Engineer: A loop phenylalanine, ringed by nanobody side chains, marks this site on a YqgQ family protein from Savagea.

The target is: MYIKHELNEMYDVQQLLKQFNIFVYFGDQEADCILMQSELKDLFDSGMLEREDYIRAAAIVRQRLNLIKQEK

The starting nanobody is: QVQLQESGGGLVQAGGSLRLSCAASGRTSGLRIMGWFRQAPGKEREFVTAIHLKVGITNYADSVKGRFTISRDNAKNTAYLQMNSLKPEDTAVYYCAGSEGKISVDPDSMDYWGQGTQVTVSS

The predicted pose of the binder on its target:
Amino acid sequence: MYIKHELNEMYDVQQLLKQFNIFVYFGDQEADCILMQSELKDLFDSGMLEREDYIRAAAIVRQRLNLIKQEK
Amino acid sequence: QVQLQESGGGLVQAGGSLRLSCAASGRTSGLRIMGWFRQAPGKEREFVTAIHLKVGITNYADSVKGRFTISRDNAKNTAYLQMNSLKPEDTAVYYCAGSEGKISVDPDSMDYWGQGTQVTVSS
């Protein structure tokens, strides 16, 4: 079980993943977002992450990824 | 719990190619990242490339982009490094590395290291 906290920005998603000892620093902003999406989905599929938190966290990461792609 | 064994190093002329292999054995089911680092004499160990084993996404150091390609064969628990257009400055000991817990290219994040294989590129 994990500590629930507000999910409003990327920092909050990073802190959520940290509770599961997941740290994503693959060296590229786009890659990091893609890998975070994969880790969040794995947590949800395994039952470790509640659906509402998964949906919010995934949306935050997707929005960050979209912003990164706009800058290219 | 995981052993990494490199192979494929050797001596090659500038402009040539080599293919390195890194076979993982033991309790490999938790392994998430495999990658390659290198260390030239008198220099710090530097990142070369890494691949996320499940997703297949890669990262390359700027110095090797376009010349080196990392790949993996998950059925064999093996990562490969195809090195093309080799230059004398690529001369180094190449180390395979792997990580279970951190999805990172930082050498301090790596849980397992191979013994290294020498690559020497003559002018």

How do they meet?

Analyst: All structures and binding outcomes here are computed, not measured. Numbering runs sequentially along each chain. Target Phe26 lies against binder Ile33, Ala50, Ile57, Asn59 and Val105. CDR3 pairs backbones with the target strand from Phe23 to Tyr25, while binder Arg32 and Lys54 form salt bridges to Glu39 and Asp42 on a target helix.

Engineer: With that as the template, what does V105L/P107E do?

Analyst: Predicted binding is essentially unchanged, so the template stays. In CDR3, Leu105 keeps valine's backbone hydrogen bond to target Tyr25 and its packing against Phe26. Position 107 has no lasting contact either way, and binder Ser104 loses its bond to Tyr25.

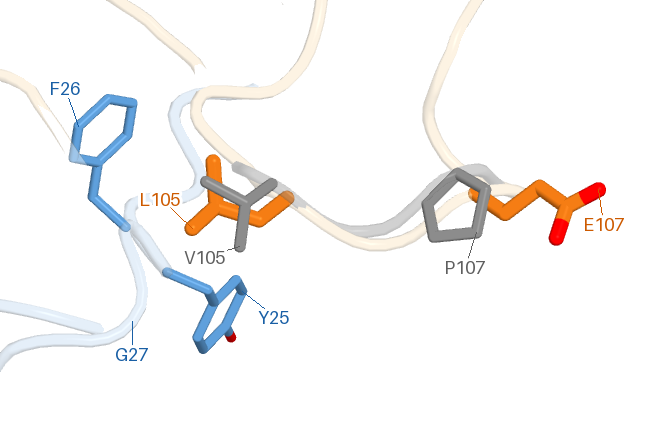
V105L/P107E near target Tyr25 and Phe26, with old side chains gray, new ones orange and target residues blue. Here and below, any dashes link polar atoms that lie close in one sampled model; the text follows the consensus of the predictions, so the two can differ.

Engineer: And T58V/N59S?

Analyst: This design is predicted to bind about as well, and is set aside. In CDR2, the smaller Ser59 still hydrogen-bonds to the backbone of target Phe26, which either residue at 58 only grazes.

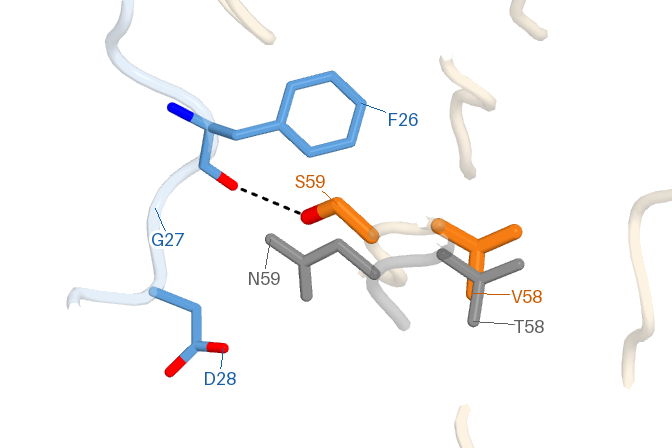
T58V/N59S beside target Phe26, Gly27 and Asp28.

Engineer: What about K102Y/P107E/D111Q in CDR3?

Analyst: It is a far better predicted binder and becomes the template. Tyr102 rests on target Phe23 as lysine did, and an aromatic ring plausibly suits that partner better. Binder positions 107 and 111 stay out of steady contact, but their swaps could contribute too.

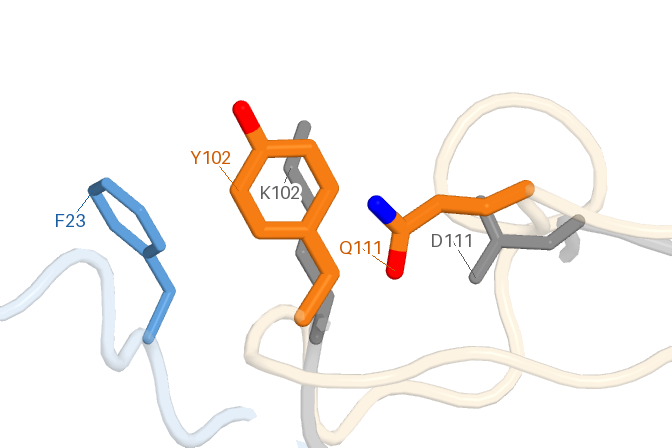
K102Y/D111Q with target Phe23.

Engineer: How does G101A/I103F fare?

Analyst: Predicted binding is sharply reduced, with no reliable placement on the target. In the template, Gly101 pairs backbones with target Phe23, while Ile103 bonds along that strand and packs against target Val24, Phe26 and Glu39. Extra bulk may disrupt this close fit.

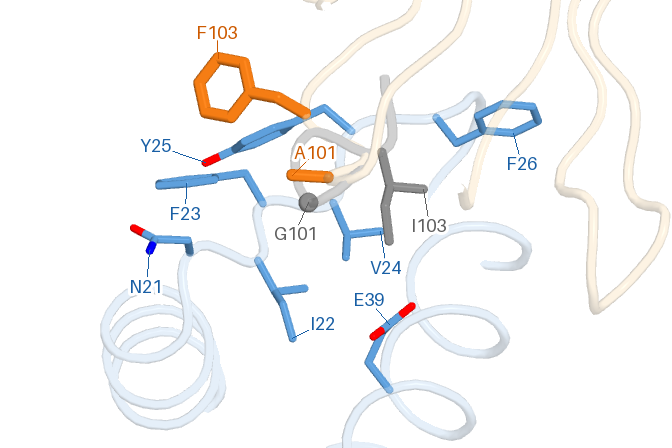
G101A/I103F laid onto the template's pose, near target Phe23, Val24 and Glu39.

Engineer: What comes of I33L/V105L?

Analyst: Predicted binding is improved, and both swaps carry forward. Leu33 in CDR1 and Leu105 in CDR3 touch target Phe26, as their predecessors did. Leucines may fit the ring better, although binder Ile103 loses its backbone bond to Phe26 and Ser104 loses hold of target Tyr25. Neither swap can claim the gain alone.

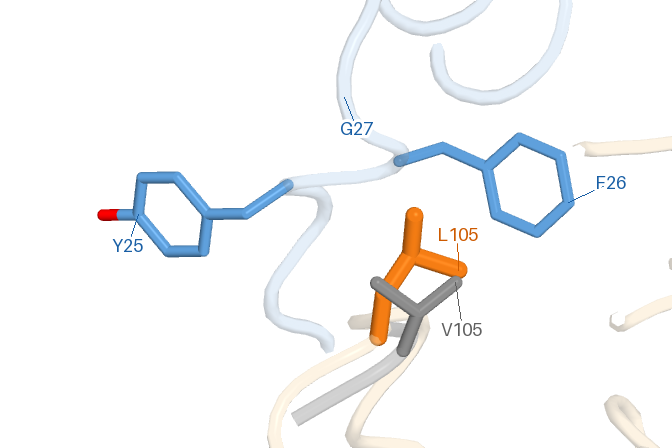
V105L beside target Tyr25 and Phe26.

Engineer: And I51L/G101A?

Analyst: It is predicted to bind much more weakly. Position 51 in CDR2 makes no steady contact before or after. Ala101 loses glycine's backbone bond to target Phe23 and merely brushes Asn21 through Phe23, suggesting that even a methyl group is awkward here.

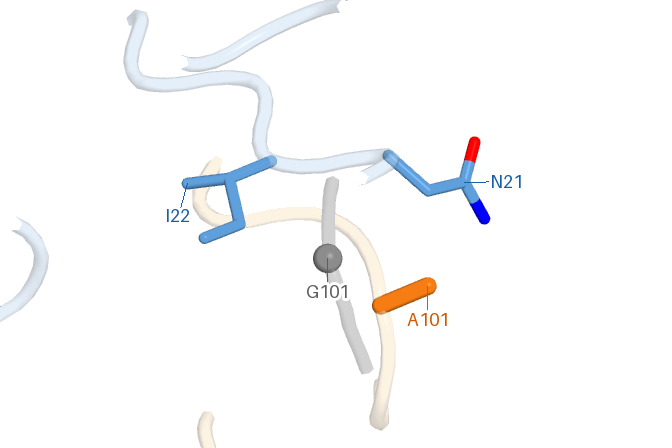
G101A beside target Asn21 and Ile22.

Engineer: What happens with I57R/G101I?

Analyst: Predicted binding is much weaker. In CDR2, Arg57 gains a salt bridge to target Glu30 but gives up Ile34. Binder Ile101 leans on target Asn21 and Phe23 without glycine's backbone bond. The new contacts apparently cannot repay those losses.

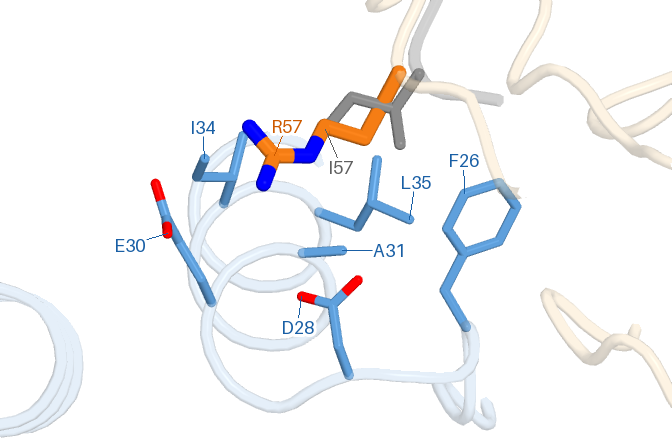
I57R among target Phe26, Glu30, Ala31 and Ile34.

Engineer: How about Y102W/I103L?

Analyst: That makes a far poorer predicted binder. Trp102 still meets target Phe23, and Leu103 keeps the strand bonds and the packing against target Val24 and Glu39. The contacts don't explain the drop.

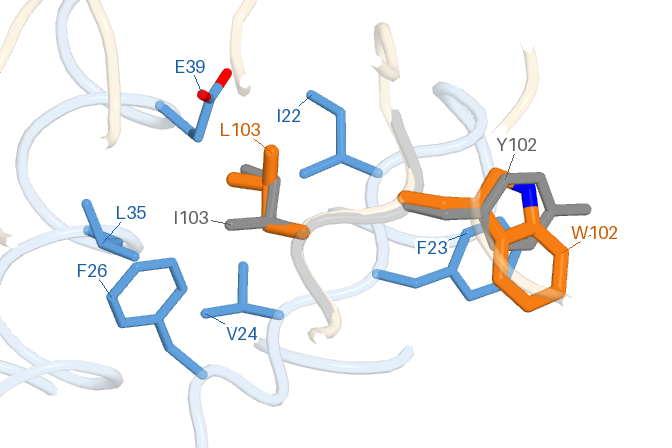
Y102W/I103L near target Phe23, Val24 and Glu39.

Engineer: And I51Y/I103V?

Analyst: It is predicted to bind far worse, and its pose is uncertain. Valine shortens the side chain that lay against target Val24 and Glu39, while tyrosine at the noncontacting binder position 51 might disturb CDR2. Either could be responsible.

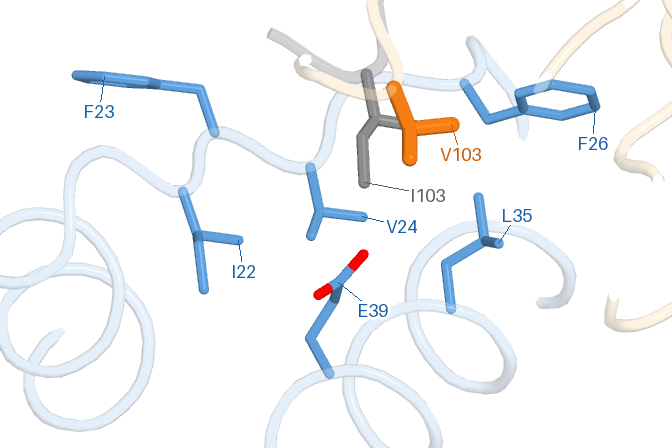
I103V near target Val24 and Glu39.

Engineer: What does R32K/V55T/Y102G give?

Analyst: Predicted binding is greatly reduced. Lys32 in CDR1 preserves the salt bridge to target Glu39, but Thr55 in CDR2 hardly reaches target Leu35, and Gly102 has no ring to offer target Phe23. Binder Gly101 also loses its backbone bond. These losses seem to outweigh new contacts from binder Ile103 and Leu105.

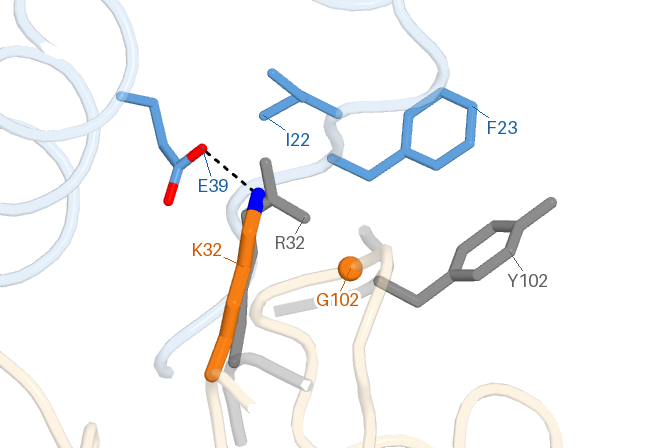
R32K/Y102G with target Ile22, Phe23 and Glu39.

Engineer: And R32H/L105W?

Analyst: This is a much poorer predicted binder, without a dependable pose. Histidine, shorter and mostly neutral, is unlikely to replace arginine's salt bridge to target Glu39, and tryptophan may crowd target Phe26 where leucine fitted.

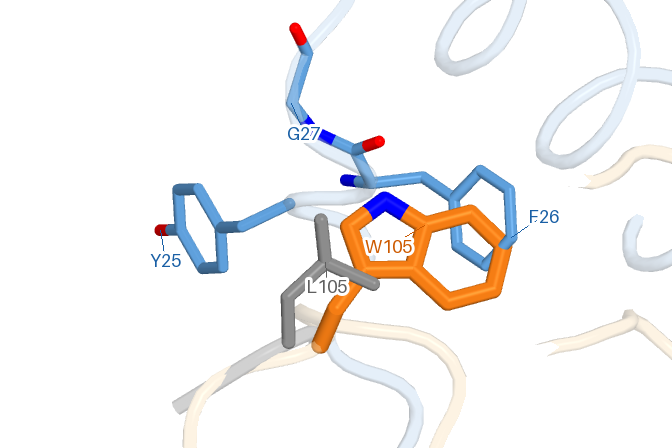
L105W laid onto the template's pose, beside target Tyr25 and Phe26.

Engineer: What about N59S/Y102F?

Analyst: Predicted binding is about level, and the template stands. Phe102 keeps the contact with target Phe23, suggesting tyrosine's hydroxyl is dispensable. Ser59 still touches target Phe26 but drops the hydrogen bond, while binder Ile103 regains a backbone bond there, perhaps compensating.

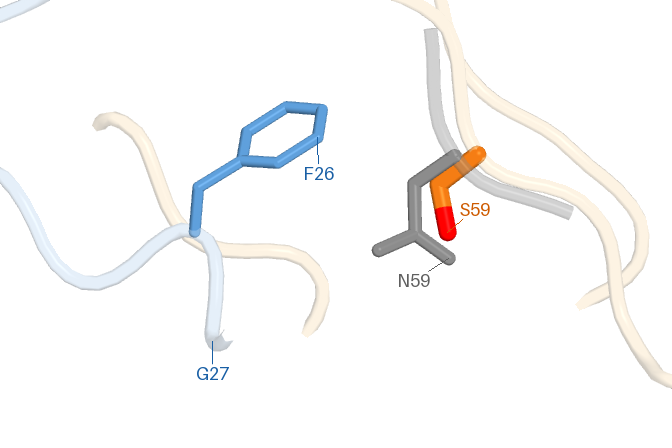
N59S beside target Phe26 and Gly27.

Engineer: How does T58S/G101M/I103V compare?

Analyst: It is predicted to bind far more weakly. Binder position 58 stays peripheral, Met101 keeps the backbone bond and adds contact with target Asn21, and Val103 trades target Glu39 for Phe26. Strand pairing survives, so the cost may lie in loop strain or altered packing.

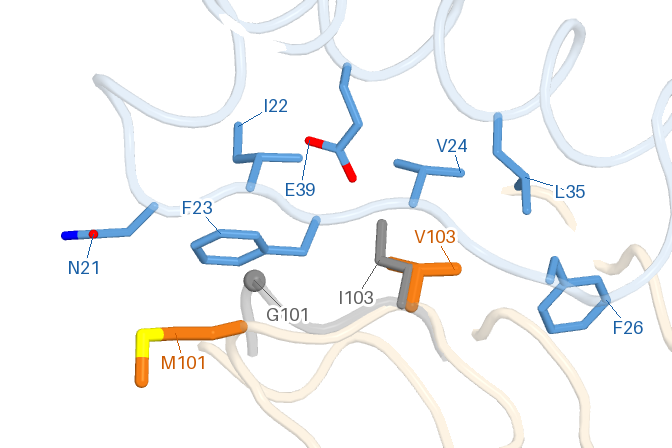
G101M/I103V near target Asn21, Phe23, Val24 and Phe26.

Engineer: And I57M/N59W/G101E?

Analyst: Predicted binding is far weaker, and no trustworthy pose emerges. Template residues Ile57 and Asn59 both border target Phe26, and Gly101 bonds to the strand. Bulk or charge may be hard to accommodate there, but the swaps can't be separated.

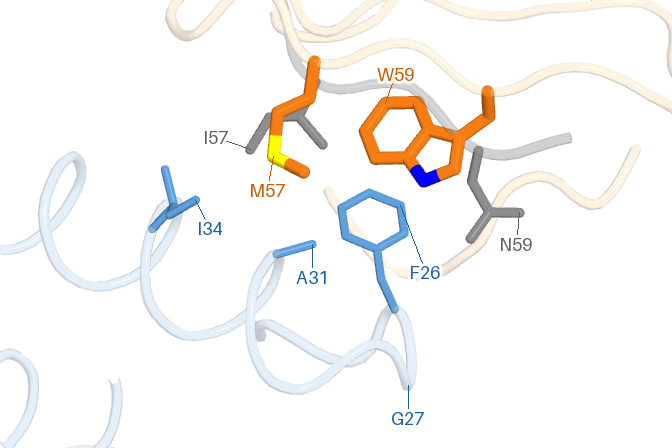
I57M/N59W near target Phe26, Ala31 and Ile34.

Engineer: What follows from Y102V/L105W?

Analyst: The design is predicted to bind much worse. Val102 still touches target Phe23, and Trp105 even adds a hydrogen bond to the backbone of target Phe26. Losing the aromatic surface at 102 or overfilling 105 may matter more.

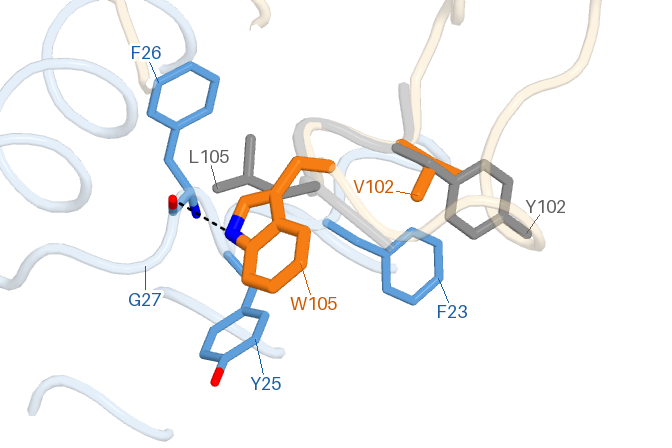
Y102V/L105W beside target Phe23 and Phe26.

Engineer: And I57V/G101S?

Analyst: Predicted binding is heavily reduced. Val57 exchanges target Ile34 for Leu35, and Ser101 retains the bond to target Phe23. Such small shifts explain little, though every design replacing Gly101 so far suffers, hinting that the loop needs glycine's flexibility.

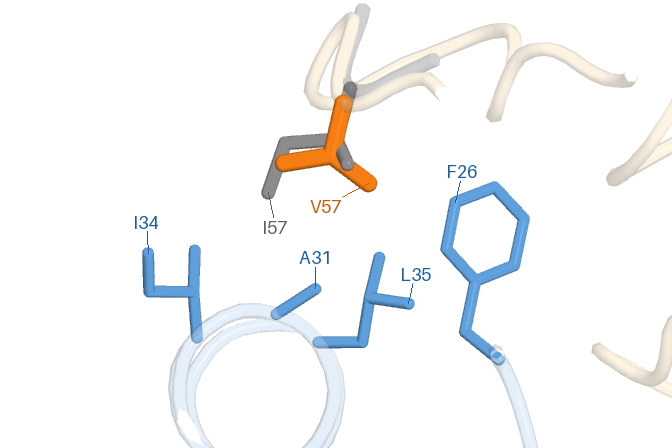
I57V among target Phe26, Ala31, Ile34 and Leu35.

Engineer: How about A50L/I103A?

Analyst: It is a far poorer predicted binder that can't be placed with confidence. Ala103 removes most of the side chain that met target Val24 and Glu39, while Leu50 in CDR2 may press too closely on target Phe26, which alanine already reached.

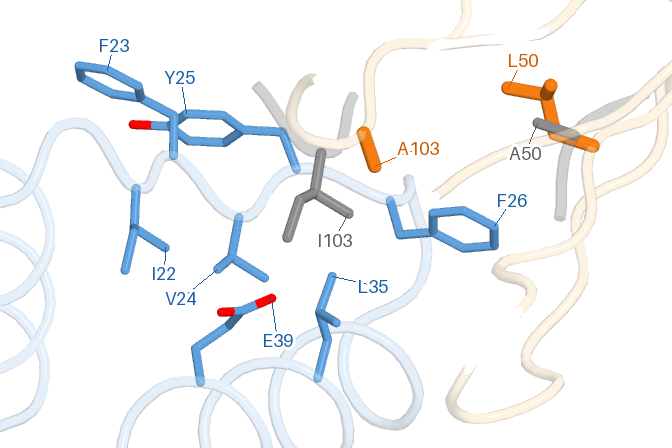
A50L/I103A near target Val24, Phe26 and Glu39.

Engineer: And H52Y/V55L?

Analyst: This design is predicted to bind more tightly and becomes the template. In CDR2, His52 touched only target Leu35, whereas Tyr52 also packs against and hydrogen-bonds to the helix's Ser38 and Glu39. Binder position 55 shifts from Leu35 to Ser38, Lys54 gains hydrogen bonds to Ser38, and Arg32 reaches target Ile22. A longer, hydroxyl-tipped ring plausibly suits this partly polar surface, though leucine may share the credit.

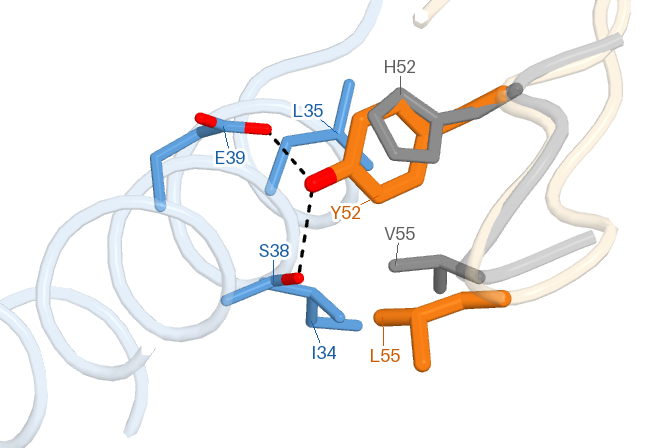
H52Y/V55L beside target Leu35, Ser38 and Glu39.

Engineer: Which design comes out best overall?

Analyst: That one, a far better predicted binder than the start, with a confidently modelled interface. It carries I33L/H52Y/V55L/K102Y/V105L/P107E/D111Q and reads: QVQLQESGGGLVQAGGSLRLSCAASGRTSGLRLMGWFRQAPGKEREFVTAIYLKLGITNYADSVKGRFTISRDNAKNTAYLQMNSLKPEDTAVYYCAGSEGYISLDEDSMQYWGQGTQVTVSS

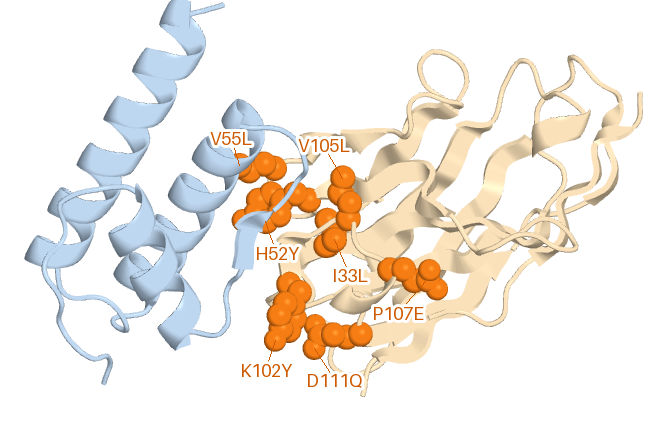
The final complex, target pale blue and binder pale orange, with side chains that differ from the start as orange spheres.

Engineer: So what does this target want from a binder?

Analyst: The predictions favor a CDR3 that pairs backbones with the target strand, using glycine at 101, tyrosine or phenylalanine at 102 against target Phe23, and isoleucine at 103. Around target Phe26 they favor medium aliphatic side chains, namely binder Leu33, Ile57 and Leu105, with asparagine or serine at 59. Along the helix they favor binder Tyr52 with Leu55, and positive charges at 32 and 54 facing target Glu39 and Asp42.

They disfavor designs that replace binder Gly101 or Ile103, strip the ring from 102, or put tryptophan at 59, 102 or 105. Those swaps all come with others, so individual blame is an inference. An added salt bridge or hydrogen bond does not by itself ensure stronger predicted binding.